Q: Which surface of the target does the binder cover? The target is bacterial large ribosomal subunit protein bL21: MHAIFKTGGKQYRVKAGDEFNVEKLADAEAGSEITFDSVLAVGDGDDIAVGQPLVEGATVKATVVDNHRGPKIIVFKKKRRKKYRKKQGHRQSFTRIRITDVVAG

The starting binder is a nanobody: EVQLVESGGGLVQTGDSLRLSCAASGSTSDIDSWAWFRQAPGKQRELVARVVKGEGTIYADFAKVRFTISRDTAKQTVYLQMSSLRPEDTAVYYCAVDIDDEKYWGQGTQVTVSS

A model of the two together, with the target as the first chain:
Amino acid sequence: MHAIFKTGGKQYRVKAGDEFNVEKLADAEAGSEITFDSVLAVGDGDDIAVGQPLVEGATVKATVVDNHRGPKIIVFKKKRRKKYRKKQGHRQSFTRIRITDVVAG
Amino acid sequence: EVQLVESGGGLVQTGDSLRLSCAASGSTSDIDSWAWFRQAPGKQRELVARVVKGEGTIYADFAKVRFTISRDTAKQTVYLQMSSLRPEDTAVYYCAVDIDDEKYWGQGTQVTVSS
């Protein structure tokens, strides 16, 4: 059973057991259970239900593994002249989740 | 500006159920998520449950079986249905909302579960 769901402005194709990073889920601690209801498609093999835009009743369940920040990145603004102002670093925050179940509608 | 008013707290016995309510007023159209937190004496405030608009629901591990968060969008109200209450659920329960990465808190409602 696979699904496509949306969180943090991104789409993910998943099945139970998959583990990956998503955009940080505020206040979600390790061990928390998440139920995503923004399911765009769900199916098994060639039998796939596609939402308009969401598949009614379908959910993706996950457990939070941990929260972490990505590597520091430095963002420079484009300038027309030779001197640039240095920008401060930015680190994106991520939540690592493990898919525990994919429920068709 | 948003204002949050919790209700439904009180003294109950082990095994009882209780429904908390949180009514929001003011600039409610900008709310991105609704949450319940709790703080027991001598412990850190901790998430109980959160509903993120258009994405889904998060439950803390201790709450995932016994507690249910829900919303009534027409009434601008979020609920926490608590069942099979235990003495360790004794805490002040806070409603919170997020608007543009800012968190706004209610005053809290006391839940006390006697053995």

A: It covers a strand of the target around Glu33 to Phe36 and the neighbouring loops. The binder's CDR2 pairs with that strand, backbone to backbone, while binder Phe37, Leu47, Arg50 and Lys103 gather around target Asp27. Numbering is sequential along each chain, with no antibody scheme. All structures and effects of changes here are computed, not measured.

Q: How would binding shift if the binder took on G54D?

A: It would likely weaken. The backbone of binder Gly54, in CDR2, hydrogen-bonds to target Ser38. The mutant has no reliable pose, so repulsion from nearby target Asp37 is only a guess. The starting sequence remains the working design.

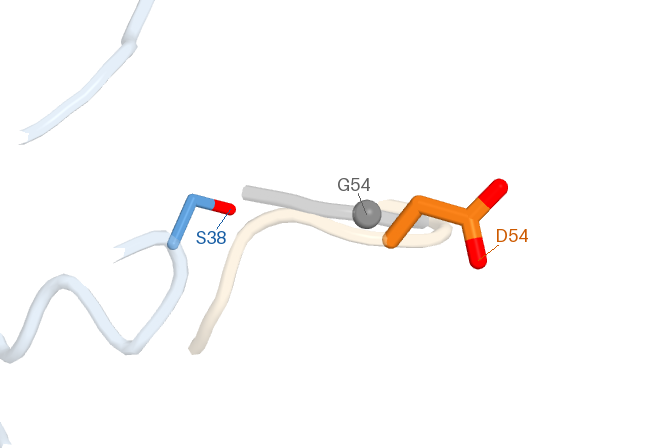
G54D overlaid on the earlier pose near target Ser38, with the old residue gray, the new orange and the target's residues blue. Here and below, any dashes link polar atoms that lie close in one sampled model; the description keeps to bonds found in a majority of the models.

Q: Should the combination of G54N, E55V, I58L and Y59D be avoided?

A: No, it boosts predicted binding and becomes the working design. Binder Val55 gives up glutamate's hydrogen bonds to target Thr7 and Gly8 and rests against Phe36, keeping the backbone bond to Asp37. Binder Leu58 touches target Ala28 but no longer Ile34. Binder Asn54 and Asp59 retain backbone bonds to target Ser38 and Glu33 respectively, though Asp59 brings like charges together. The nonpolar contact at 55 may help, but no change is tested separately.

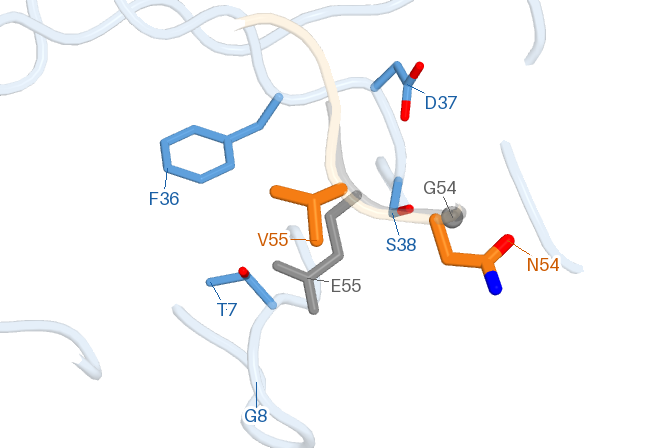
E55V and G54N with target Thr7, Gly8, Phe36, Asp37 and Ser38.

Q: Does R50L with L58G leave binding intact?

A: No, it severely impairs predicted binding, and the mutant cannot be placed with confidence. Leucine cannot replace binder Arg50's salt bridge to target Asp27, and glycine has no side chain to lay against target Ala28. Either loss could matter.

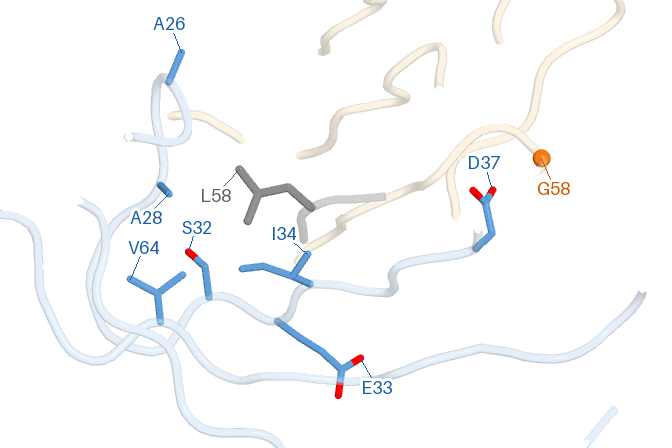
L58G overlaid on the earlier pose, near target Ala28 and Ile34.

Q: Suppose someone swaps in K103R. Is that an upgrade?

A: Yes, a predicted upgrade, and it joins the working design. This CDR3 position forms a salt bridge with target Asp27 both before and after. Arginine's broad, flat guanidinium group may engage the carboxylate better than lysine's amine does.

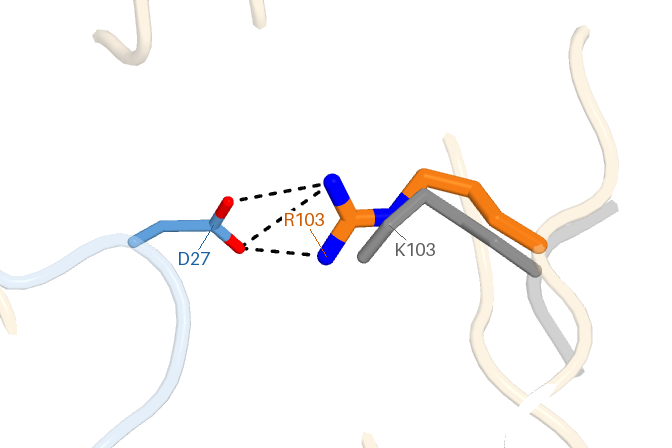
K103R beside target Asp27.

Q: What happens to binding with V55W, T57F, L58R and R103N?

A: It probably weakens sharply, with no dependable pose. Larger side chains arrive where the binder meets target Phe36, Thr35 and Ala28, and binder position 103 loses the charge that pairs with target Asp27. Crowding and the lost salt bridge are both plausible causes.

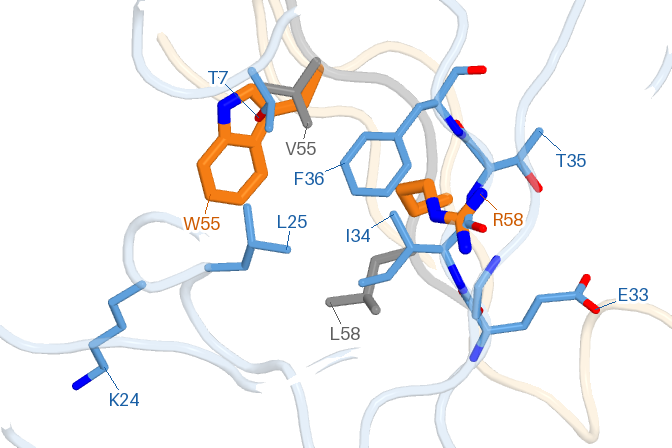
V55W and L58R overlaid on the earlier pose, near target Leu25, Ile34 and Phe36.

Q: Should a designer avoid R50K, G56D, T57R and L58I together?

A: Yes, computed binding drops steeply, and the pose is uncertain. In the working design, binder Arg50 reaches both target Asp27 and the backbone of Ala26, which lysine may not manage. Binder Gly56 grazes target Thr35 and Asp37, where an added acid could be repelled. The changes at 57 and 58, by target Thr35 and Ala28, may also contribute.

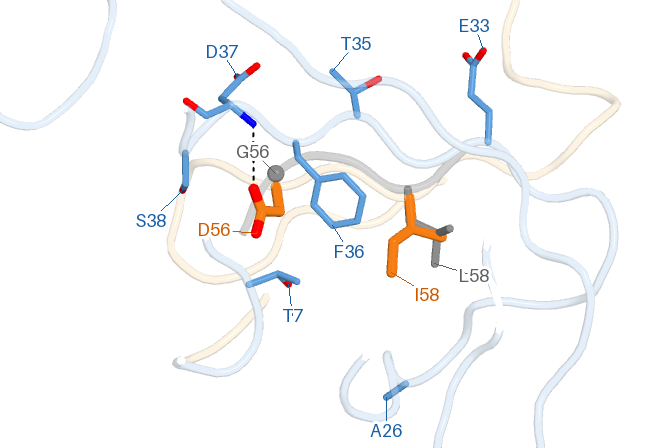
L58I and G56D with target Glu33, Thr35, Phe36 and Asp37.

Q: Is binding preserved with V52I and L58I?

A: Yes, and it is predicted to improve, so both enter the working design. Binder Val52 has no consistent target contact, whereas the longer isoleucine just reaches target Leu25. Binder position 58 regains its original isoleucine, still against target Ala28. A snugger nonpolar fit is plausible, though either change could be responsible.

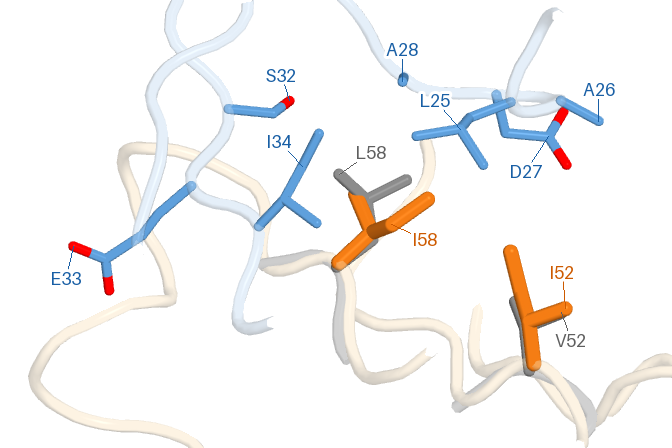
L58I and V52I with target Leu25, Ala28 and Ile34.

Q: Would G56H with T57K be an upgrade?

A: No, a large predicted downgrade. Binder His56 presses on target Ile34 and Phe36, where glycine only skims the strand, and binder Lys57 keeps the backbone bond to target Thr35. However, binder Asn54 loses its bond to target Ser38. Added bulk may disturb the neighbouring backbone, so new contacts need not mean a better fit.

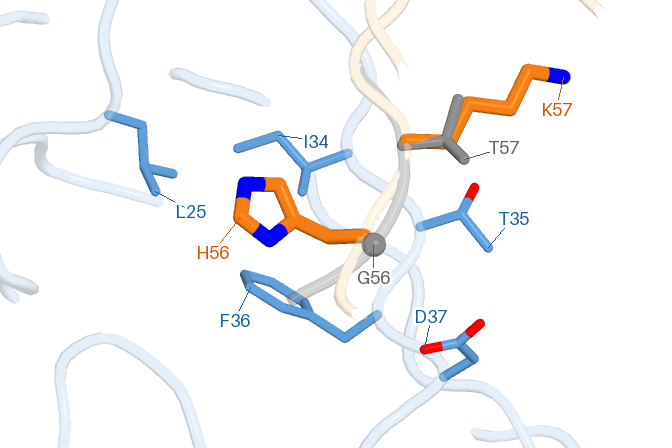
G56H and T57K with target Ile34, Thr35 and Phe36.

Q: How would binding respond to V55H and R103H?

A: It would likely weaken greatly, and the binder shifts. Its His55 leaves target Phe36 and Asp37 for Thr7, Glu23, Lys24 and Leu25. Its His103 meets target Asp27 with a hydrogen bond in place of the salt bridge. Binder Arg50 and Ile52 gain contacts, but Arg50 loses target Ala26, and binder Phe37 and Leu47 come away from Asp27. The new arrangement apparently cannot repay those losses.

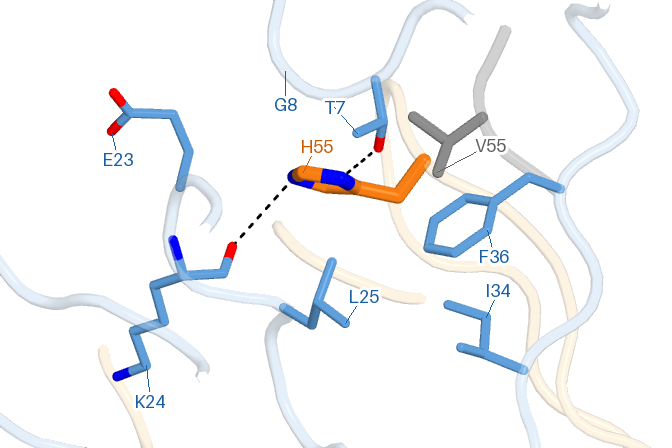
V55H with target Thr7, Glu23, Lys24, Leu25 and Phe36.

Q: Is R50V with I58Y something to avoid?

A: Yes, expected binding falls sharply, and no trustworthy pose emerges. Valine removes binder Arg50's bonds to target Ala26 and Asp27, while tyrosine may be too large for isoleucine's place against target Ala28.

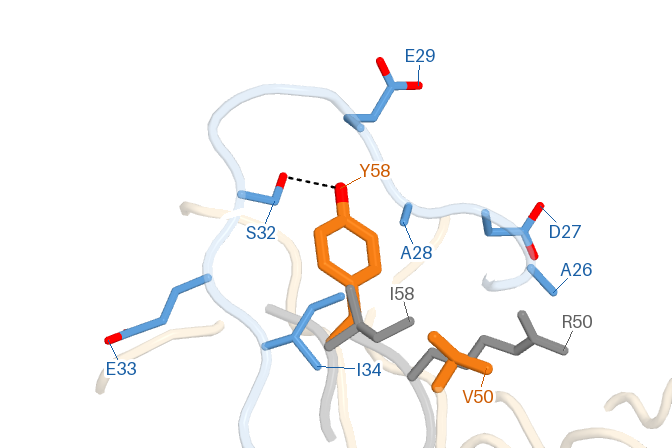
I58Y and R50V with target Ala26, Asp27 and Ala28.

Q: Does R103Y leave binding intact?

A: No, this change alone badly impairs modelled binding. The mutant's placement is unresolved, but neutral tyrosine cannot keep the salt bridge to target Asp27. That suggests binder position 103 needs a positive charge, although the ring's shape could also matter.

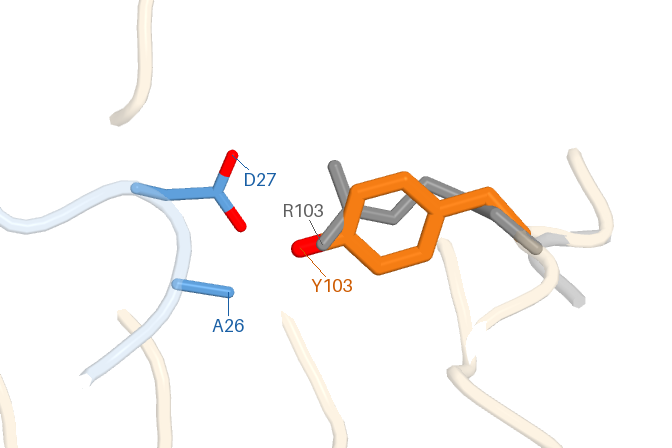
R103Y overlaid on the earlier pose, near target Ala26 and Asp27.

Q: Suppose V55I goes in. Is that an upgrade?

A: No, more of a wash in the predictions, so the working design keeps valine. Both residues lie against target Phe36 and make the backbone bond to Asp37. The extra carbon seems tolerated but adds nothing evident.

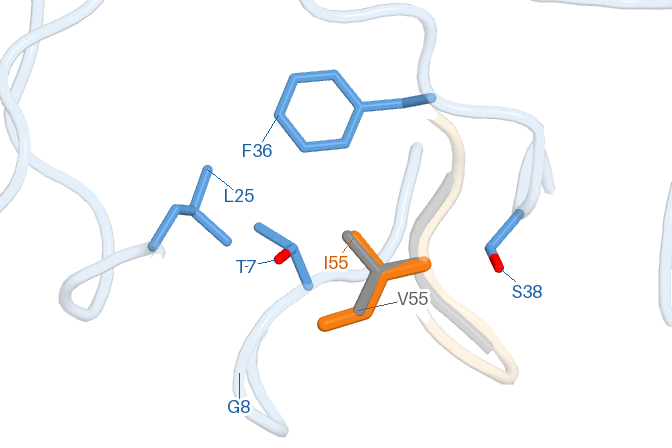
V55I with target Thr7, Leu25 and Phe36.

Q: How would binding shift with R50V and T57V?

A: It would probably become much weaker. Binder Val57 preserves the backbone bond to target Thr35, but binder Val50 scarcely reaches target Asp27. The binder moves, and its Phe37 loses that aspartate too. The missing salt bridge is the likelier cause, though T57V is not tested alone.

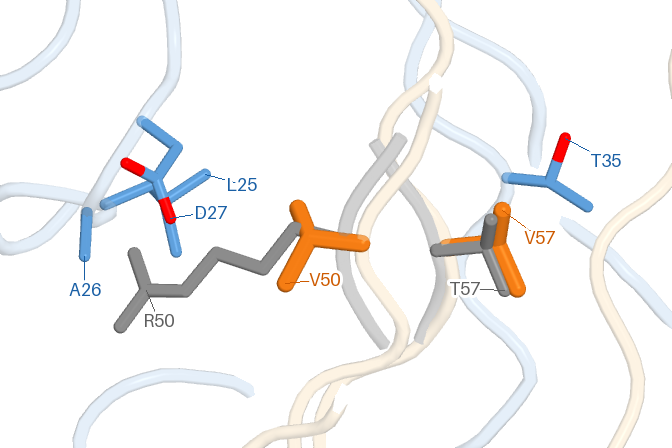
T57V and R50V with target Ala26, Asp27 and Thr35.

Q: Should G56D with I58L be avoided?

A: Yes, predicted binding drops heavily, leaving no credible pose. Leucine at binder position 58 sits against target Ala28 in earlier working designs, so suspicion falls on Asp56. It adds bulk and negative charge where glycine lies close to target Thr35, Phe36 and Asp37.

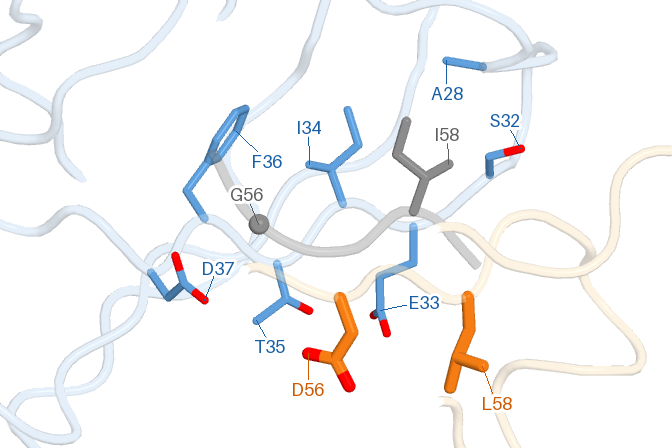
I58L and G56D overlaid on the earlier pose, near target Ala28, Thr35 and Asp37.

Q: Does binding hold up under I58K?

A: No, it is predicted to suffer greatly, and the pose is unreliable. Binder Ile58 makes a nonpolar contact with target Ala28, and a flexible, charged lysine presumably suits that spot poorly.

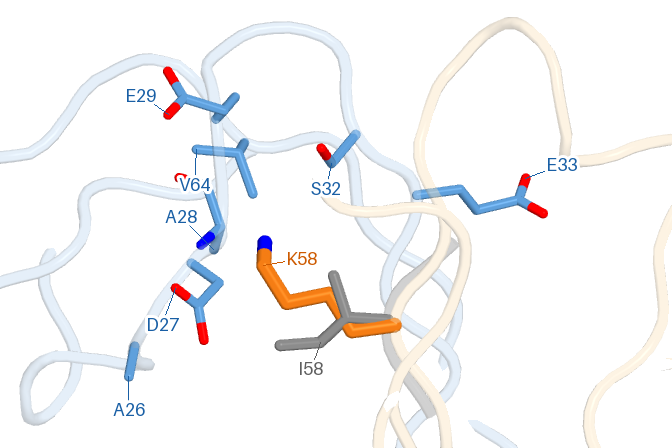
I58K overlaid on the earlier pose, near target Ala28, Glu29 and Glu33.

Q: Would swapping in R50N be an upgrade?

A: No, a predicted downgrade. Binder Asn50 still hydrogen-bonds to target Asp27, but the salt bridge and the bond to Ala26 disappear. Binder Ile58 gains contact with target Ile34, evidently too little to compensate. Arginine's charge and reach both appear useful.

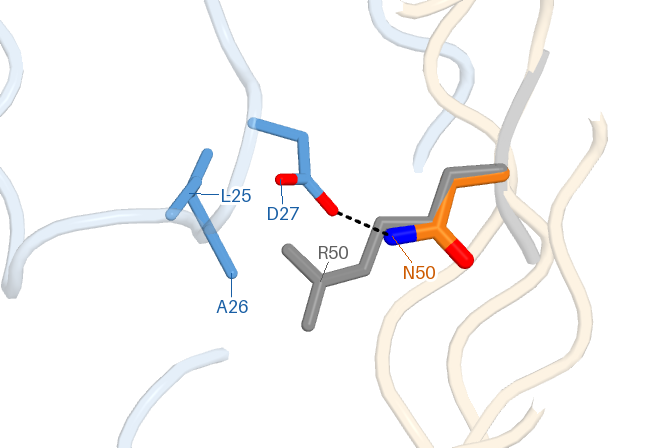
R50N with target Leu25, Ala26 and Asp27.

Q: What would R50Y, I52Q, G56A and D59W do to binding?

A: They would likely weaken it drastically. The binder loses a positive charge facing target Asp27, puts a polar group by Leu25, and adds bulk along the strand near Thr35 and Glu33. With no convincing pose, these effects cannot be separated.

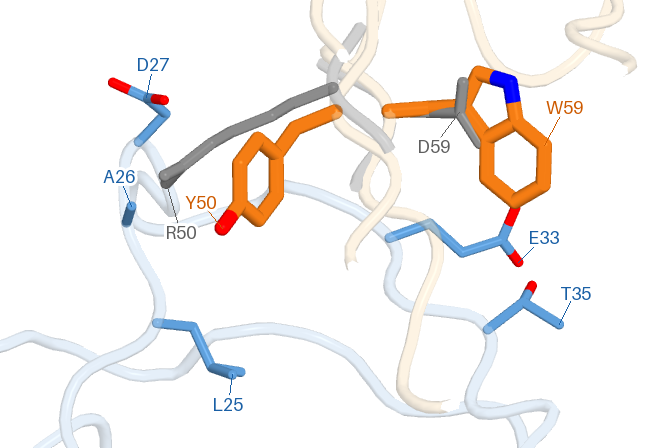
D59W and R50Y with target Asp27, Glu33 and Thr35.

Q: Which design comes out best overall?

A: The working design carrying V52I, G54N, E55V, Y59D and K103R: EVQLVESGGGLVQTGDSLRLSCAASGSTSDIDSWAWFRQAPGKQRELVARVIKNVGTIDADFAKVRFTISRDTAKQTVYLQMSSLRPEDTAVYYCAVDIDDERYWGQGTQVTVSS

Its predicted binding is far better than the start's, and its interface is modelled with confidence. Binder framework residues Asp61 and Lys64 also touch target Gly31 and Glu33, respectively.

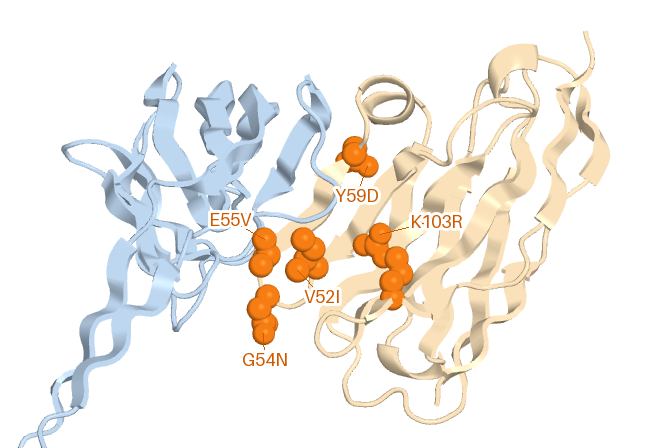
The whole final complex, with the target pale blue, the binder pale orange and side chains that differ from the start as orange spheres.

Q: What does this target want from a binder?

A: The predictions favor arginines at binder positions 50 and 103, paired with target Asp27 and flanked by binder Phe37 and Leu47. They favor backbone pairing from binder positions 55, 57 and 59 to target Asp37, Thr35 and Glu33, with glycine kept at binder position 56. Branched nonpolar side chains suit the adjoining surface: valine or isoleucine at 55 against target Phe36, isoleucine or leucine at 58 against target Ala28, and possibly isoleucine at 52 near target Leu25. They disfavor removing either positive charge, aspartate at 54 and lysine at 58. Bulky rings at 55 and larger residues at 56 also look unfavorable, though that evidence comes only from combined changes.